# Designing a nanobody against glutamyl-tRNA synthetase

Our target is a portion of glutamyl-tRNA synthetase from Bacillales, the enzyme that attaches glutamate to its transfer RNA.

Target sequence: MNFGAEIVEMSDLFFRAEVNYDEEAKEVLAGEQVPEVLNAFLAEIDKLEEFRADGIKAAVKAIQKGTGHKGQKLFMPIRAAATGQTHGPDLMLAMELIGREKVMERVQKLLG

Starting nanobody: QVQLQESGGGLVEAGGSLRLSCLGSGLVSSIAIYGWFRQAPGKEREFVASIIVRLNIANYADSVKGRFTISRDNAKNTVYLQMSSLKPEDTAVYYCAGKARNTDPVWGQGTQVTVSS

Structure prediction before any mutation:
Amino acid sequence: MNFGAEIVEMSDLFFRAEVNYDEEAKEVLAGEQVPEVLNAFLAEIDKLEEFRADGIKAAVKAIQKGTGHKGQKLFMPIRAAATGQTHGPDLMLAMELIGREKVMERVQKLLG
Amino acid sequence: QVQLQESGGGLVEAGGSLRLSCLGSGLVSSIAIYGWFRQAPGKEREFVASIIVRLNIANYADSVKGRFTISRDNAKNTVYLQMSSLKPEDTAVYYCAGKARNTDPVWGQGTQVTVSS
Repeated sequence: MNFGAEIVEMSDLFFRAEVNYDEEAKEVLAGEQVPEVLNAFLAEIDKLEEFRADGIKAAVKAIQKGTGHKGQKLFMPIRAAATGQTHGPDLMLAMELIGREKVMERVQKLLG
Repeated sequence: QVQLQESGGGLVEAGGSLRLSCLGSGLVSSIAIYGWFRQAPGKEREFVASIIVRLNIANYADSVKGRFTISRDNAKNTVYLQMSSLKPEDTAVYYCAGKARNTDPVWGQGTQVTVSS
């Protein structure tokens, strides 16, 4: 297990009431591809039967296939939107624990 | 609504053991992750341990790894923190926290642990 940064992120991810966006996350979210990625993400996770890490991972792969974005250009916007951070534990498991409604709410708020 | 109540705190000599309990009431079946935190006087609250309910995966702060164990008893709606090899530095108020998916976290009121040298 990774200790310093993971411990802070565990506390910040789950045991705070509100998401806080750090400066690096704000830079990521300003990317030109971000609206396309986040709109596709909303559409895919809304369709999931269960909001579990496995299903969320499949949803992200569908975005990659549908939009052609991959790697950091795909994953970083999703991580930044859902968690407010650009680092952290398993993103898919983190989103499962945050919850579908809260993840969608955070993403929708960013899309305006 | 979920409510959490800690118990099991007290005074113990260095090297000793205590088991803290966190009893959940209300809609406890919805909790996805539990955590233990602690706060010593004049210090910021710090993470101690957590457990992901569905996967039964525990995580620990470096300062307690190997000495503390978090566990759950589903039948009793209770999360435990077994503390061993206690040190004066472990003296703090210990808080239980729980988070259901889609909700804000819930906190207990805390239980005092005092480790004498």

The site is largely helical. It offers a hydrophobic surface, made of target F14, F15, L93, L97 and I98, with the charged R52, E96, E101 and K102 nearby. Numbering runs sequentially along each chain rather than following an antibody scheme.

Every structure here, and every gain, loss or tie, is a computational estimate rather than a measurement. Each trial modifies the best design so far, the incumbent, and is compared with it.

## Trial 1: I33F/R54M/R101Q

We begin with all three binding loops. In CDR1, I33 rests on target F14 and F15. R54 in CDR2 and R101 in CDR3 each form a salt bridge with target E96. The variant is predicted to bind far more weakly, with no reliable placement on the target. Removing both positive charges may contribute, but we cannot separate that from the larger ring at 33.

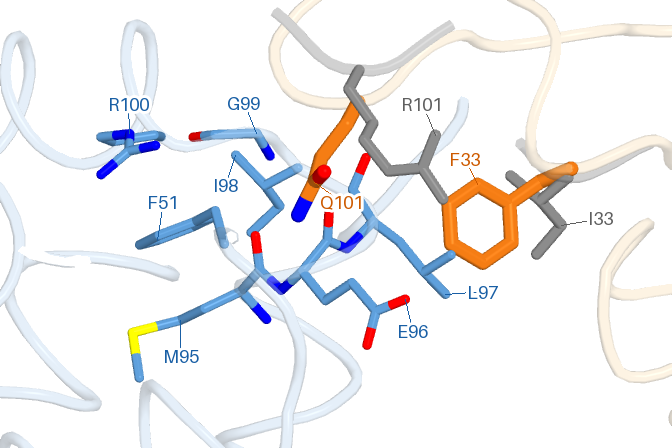
R101Q and I33F, overlaid on the earlier pose with target E96 to R100; old side chains are gray, new ones orange and target residues blue. Throughout, dashed lines are the polar contacts of just the one model drawn; a bond that most other predictions lack is treated as absent in the text.

## Trial 2: G35L/D104L/P105F

G35 in CDR1 grazes target F15. In CDR3, D104 pairs with target K102, and P105 lies against target F15 and R16. Predicted affinity decreases sharply, and no dependable complex emerges. Added hydrophobic bulk may not compensate for losing a salt bridge and proline's rigidity.

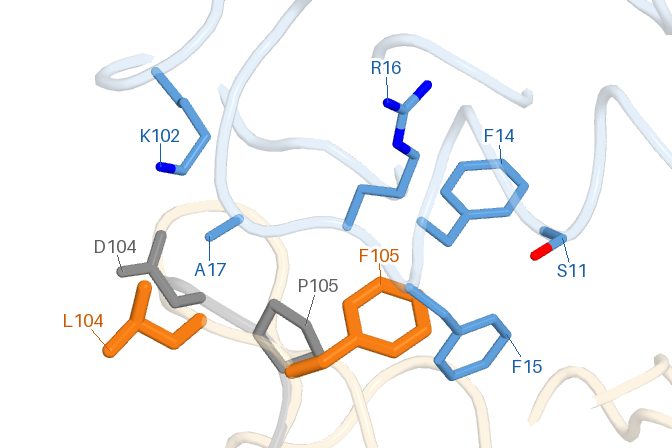
P105F and D104L, overlaid on the earlier pose with target F15, R16 and K102.

## Trial 3: R54N

Besides bridging to target E96, R54 lies against target R52, despite their like charges. The modelled interface deteriorates badly. Asparagine keeps no stable contact, and binder R101 loses its packing against target G99. Arginine's reach and charge apparently outweigh any repulsion.

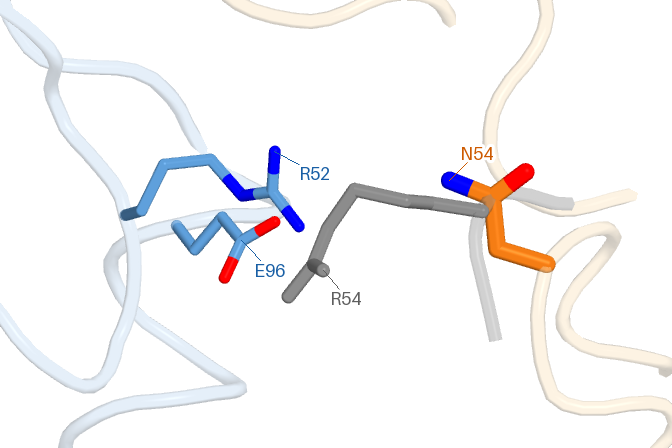
R54N with target R52 and E96.

## Trial 4: R101H

R101 meets target E96 through both a salt bridge and a backbone hydrogen bond, and touches target G99. Predicted affinity is essentially unchanged, so the incumbent stays. Histidine keeps the hydrogen bond and leans on target L97, suggesting that this salt bridge is replaceable.

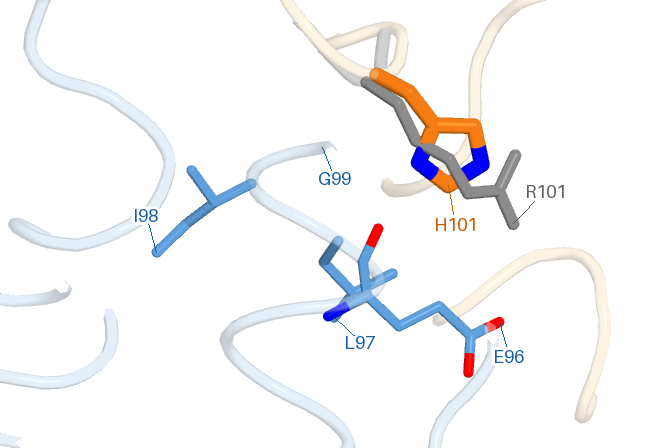
R101H with target E96 to G99.

## Trial 5: A97F/R101I/T103H

All three sit in CDR3: A97 against target F15, R101 at target E96, and T103 just brushing target K102. The combination is expected to reduce affinity greatly, and yields no trustworthy binding mode. Phenylalanine may crowd F15, and isoleucine's side chain cannot hydrogen-bond, but neither effect is isolated.

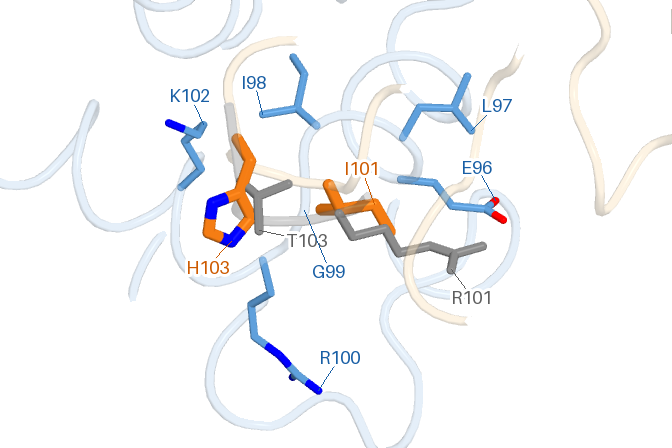
R101I and T103H, overlaid on the earlier pose with target E96 to R100 and K102.

## Trial 6: G35I/N59F/G98V

Binder G35 and G98 skim target F15, while N59 in CDR2 skims target M10. The variant is predicted to bind much more weakly. I35 does reach target F15, and F59 meets target F3 and I7, but V98 finds no lasting partner. Binder I33 and P105 lose target F15 and R16 respectively, so the new bulk may displace existing packing.

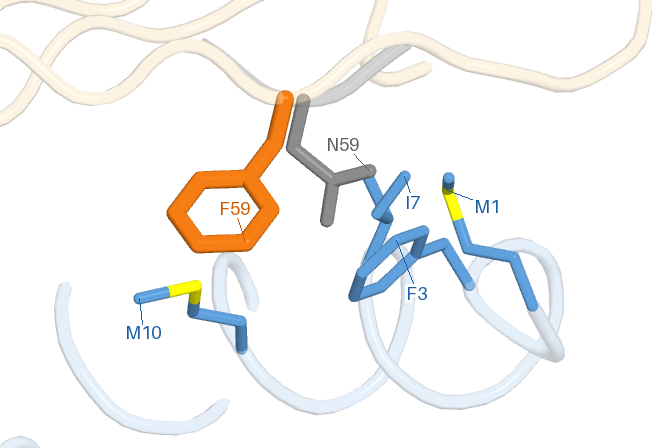
N59F with target F3, I7 and M10.

## Trial 7: R54K/N102D

R54 is the bridge to target E96. N102, in CDR3, pairs backbone to backbone with target I98 and hydrogen-bonds to the backbone of target R100, E101 and K102. Predicted affinity decreases steeply, leaving no credible complex. Both substitutions look conservative, and this trial alone cannot assign the loss.

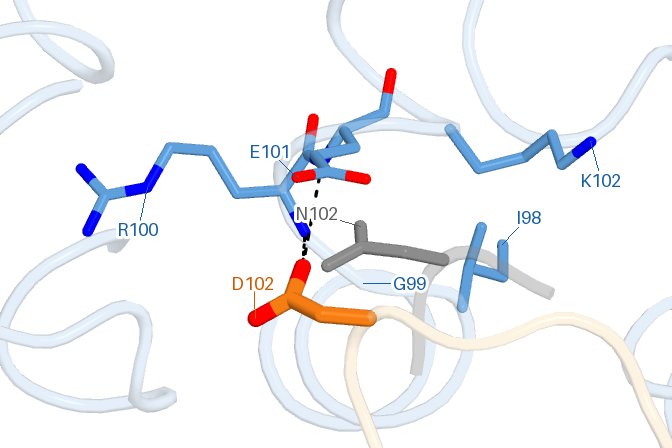
N102D with target I98 to K102.

## Trial 8: R101S/N102Y

These CDR3 neighbors together hold the target's backbone between E96 and K102. The modelled interface deteriorates severely, and the nanobody's position becomes uncertain. Serine may be too short to replace arginine, or tyrosine too large to replace asparagine.

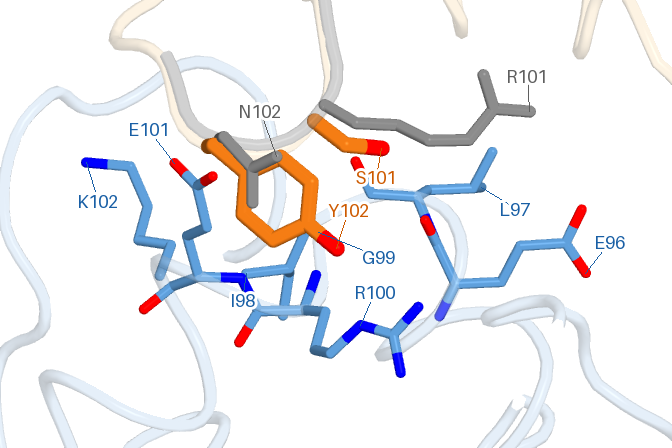
N102Y and R101S, overlaid on the earlier pose with target E96 to K102.

## Trial 9: R54A/T103S

R54 engages target R52 and E96, whereas T103 has only marginal contact with target K102. The pair is predicted to bind far more weakly, without a reliable binding mode. Given trial 3, losing arginine is the likelier cause.

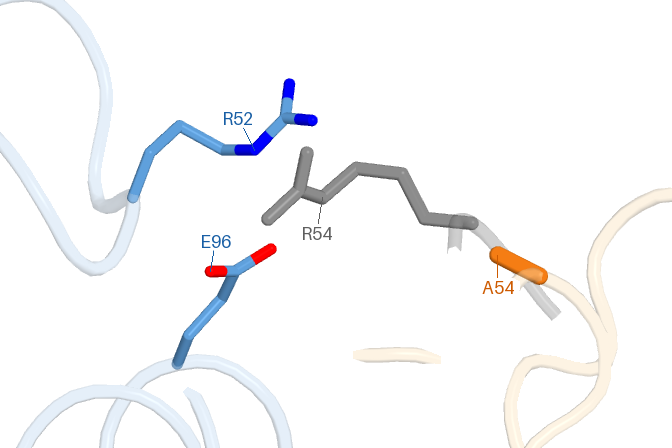
R54A with target R52 and E96.

## Trial 10: N102I

N102 nestles against target G99 and E101 while hydrogen-bonding to the backbone around them. This single substitution is expected to reduce affinity markedly, and no convincing complex forms. A branched hydrocarbon side chain probably leaves those backbone groups without a polar partner.

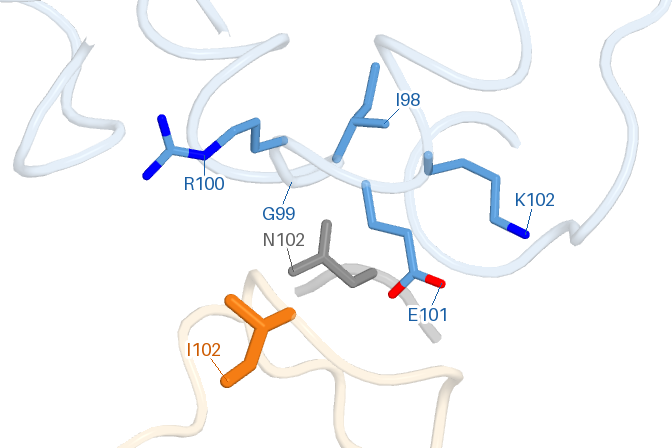
N102I with target I98 to K102.

## Trial 11: I57R/N102D

I57 in CDR2 has no consistent target contact, while N102 holds the target's backbone from I98 to K102. Predicted affinity increases, and this becomes the incumbent. R57 lightly touches target L93. D102 retains the hydrogen bonds, despite the like charge of target E101, plausibly because a carboxylate accepts them well from backbone amides. We cannot divide the credit, but R54K now looks the likelier liability in trial 7.

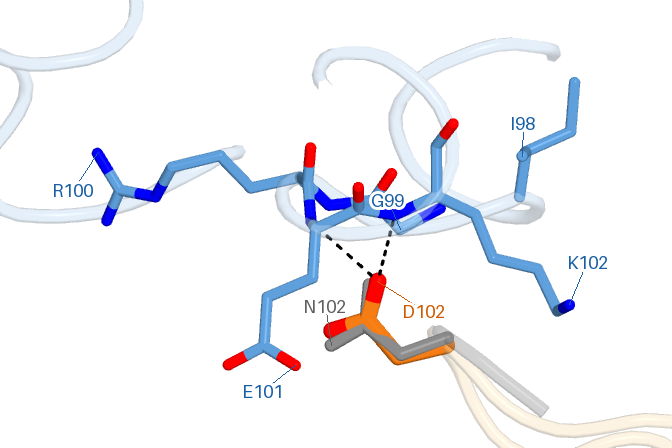
N102D with target I98 to K102.

## Trial 12: A32L/S50Y/G98N

A32 in CDR1 grazes target L97, G98 grazes target F15, and S50 in CDR2 has no stable partner. The modelled interface deteriorates. L32 now rests on target L97, but Y50 and N98 only brush target F15. Meanwhile D102 loses its hydrogen bonds to target I98 and K102, which may outweigh the extra packing.

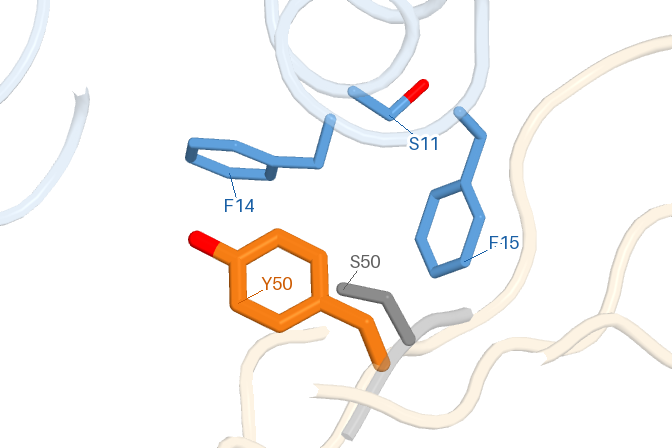
S50Y with target S11, F14 and F15.

## Trial 13: G35W

With no side chain, G35 scarcely reaches target F15. The variant is predicted to bind more tightly and becomes the incumbent. Tryptophan lies against target F14 and F15 and hydrogen-bonds to target S11, while binder I33 trades those phenylalanines for target L97. The indole seems to fill open space, offering both an aromatic face and a hydrogen-bond donor.

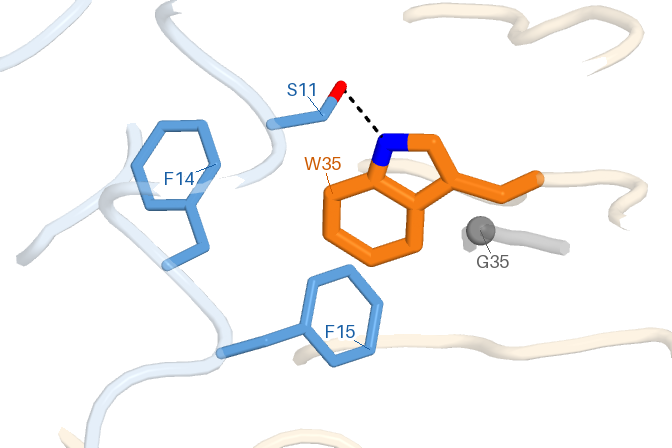
G35W with target S11, F14 and F15.

## Trial 14: I52A/A100V/D104N

I52 in CDR2 covers target L93 and L97, A100 in CDR3 skims target L97, and D104 pairs with target K102. Predicted affinity decreases greatly, with no dependable placement. Trimming hydrophobic contact and neutralizing a salt bridge could each contribute.

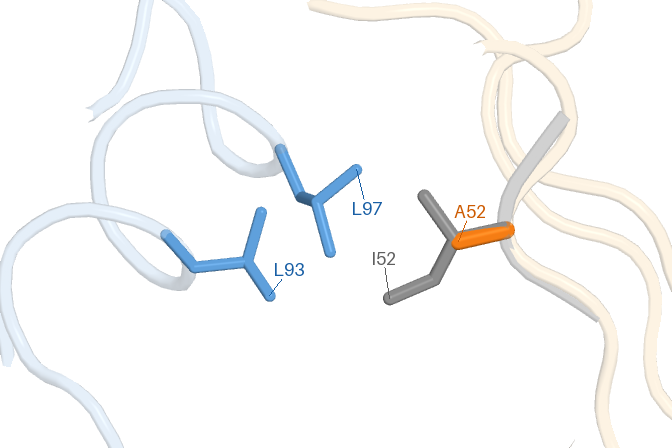
I52A, overlaid on the earlier pose with target L93 and L97.

## Trial 15: W35Y

W35 spans target F14 and F15 and hydrogen-bonds to target S11. Tyrosine is expected to reduce affinity drastically, and gives no credible complex. Aromatic character alone seems insufficient; the indole's shape and the position of its donor probably matter.

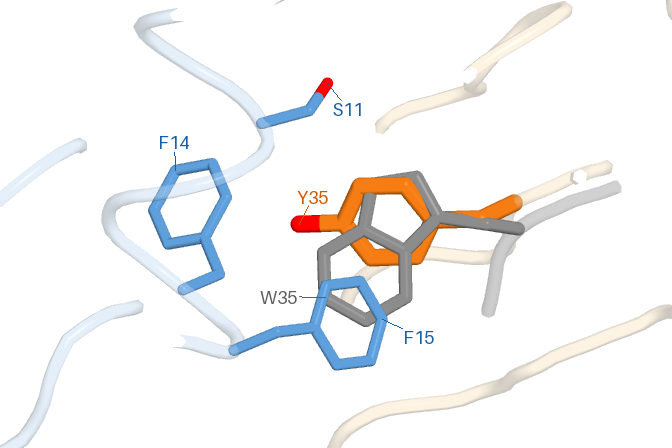
W35Y with target S11, F14 and F15.

## Trial 16: S50D/R54K/D102N

S50 has no steady partner, R54 bridges to target E96, and D102 grips the backbone around target R100. The variant is predicted to bind much more weakly, and its placement is unresolved. Lysine at 54 again accompanies a loss, although the new charge at 50 and the reversion at 102 confound the comparison.

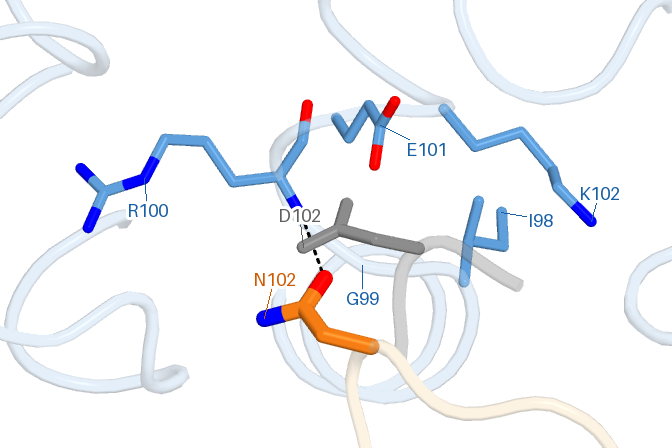
D102N with target I98 to K102.

## Trial 17: A58T/A100S/T103S

A58 in CDR2 makes no regular target contact, while A100 and T103 brush target L97 and K102 respectively. The modelled interface improves, and all three substitutions are carried forward. Their own contacts are essentially unchanged and do not explain the gain. In this new incumbent, W35 hydrogen-bonds to the backbone of target E9.

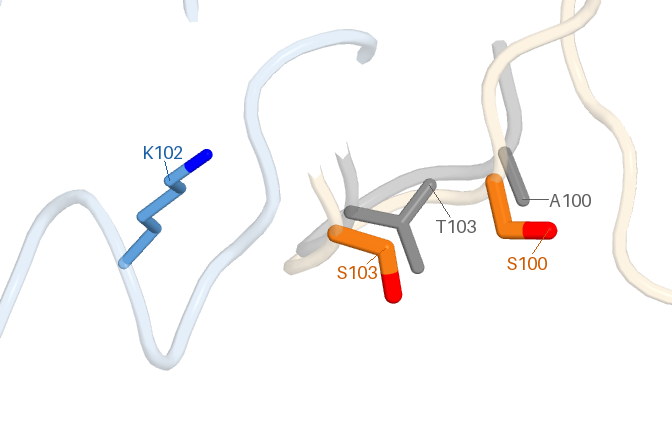
T103S and A100S with target K102.

## Trial 18: W35G/L55S/N56G

W35 engages target E9, F14 and F15. In CDR2, L55 rests on target L93, and N56 has no steady partner. Predicted affinity decreases sharply. The nanobody shifts, G35 hardly reaches target F15, and neither S55 nor G56 holds a contact. Binder I33 returns to the target's phenylalanines, but apparently cannot make up for the lost packing.

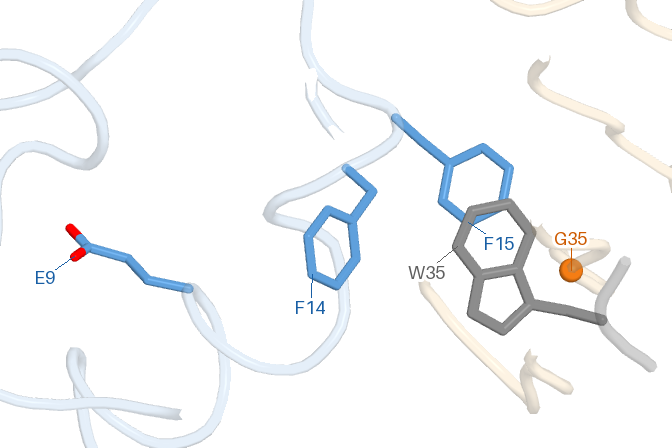
W35G with target E9, F14 and F15.

## Trial 19: I52Y/S103D

I52 sits against target E9 and L97, and S103 grazes target K102. The modelled interface deteriorates substantially. Y52 reaches target M10, L93 and L97, but the nanobody moves and W35 loses its hydrogen bond to target E9. D103 forms no salt bridge with target K102. The larger ring may force the shift, though it is not tested alone.

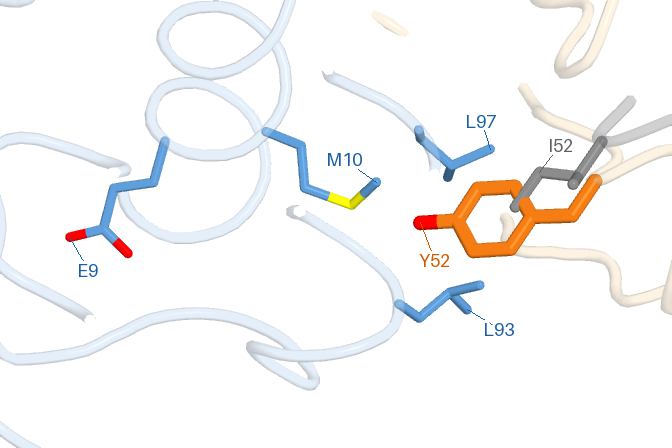
I52Y with target E9, M10, L93 and L97.

## What this target wants

The best design comes from trial 17. It carries G35W/I57R/A58T/A100S/N102D/T103S and is predicted to bind far more tightly than the start, with a confidently modelled interface.

Final nanobody: QVQLQESGGGLVEAGGSLRLSCLGSGLVSSIAIYWWFRQAPGKEREFVASIIVRLNRTNYADSVKGRFTISRDNAKNTVYLQMSSLKPEDTAVYYCAGKSRDSDPVWGQGTQVTVSS

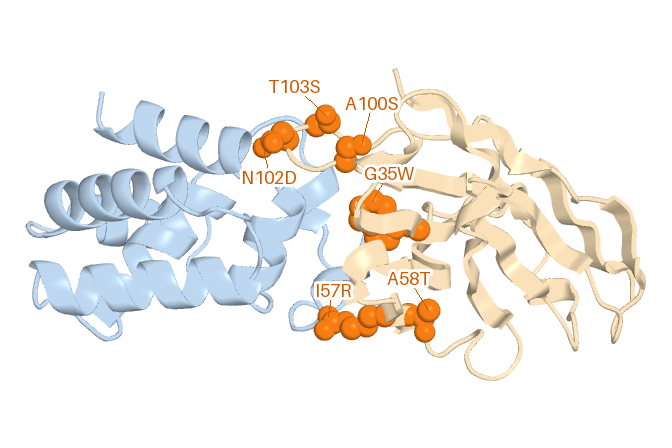
The final complex, with the target pale blue, the nanobody pale orange and side chains that differ from the start as orange spheres.

The predictions favor three anchors on the binder: tryptophan at 35 against target F14 and F15, arginine at 54 reaching target E96, and a compact polar residue at 102, aspartate in the best design, meeting the target's backbone from I98 to K102. Each is supported by a single substitution that greatly lowers predicted affinity.

The evidence for the surrounding positions is less direct. Binder F37, P105 and W107 add cover over target F15, while aliphatic I33, I52 and L55 cover the patch at target L93 and L97. Binder K99 hydrogen-bonds to the target's backbone, and D104 pairs with target K102. In the final model, binder R57 forms a salt bridge with target E9, and N59 hydrogen-bonds to it. Position 101 tolerates histidine, at least in the starting design.

The predictions argue against replacing R54, putting bulky or hydrophobic side chains at 102, or treating tyrosine as a stand-in for W35. They also discourage enlarging several interface residues at once, since new contacts can come at the expense of existing packing and hydrogen bonds.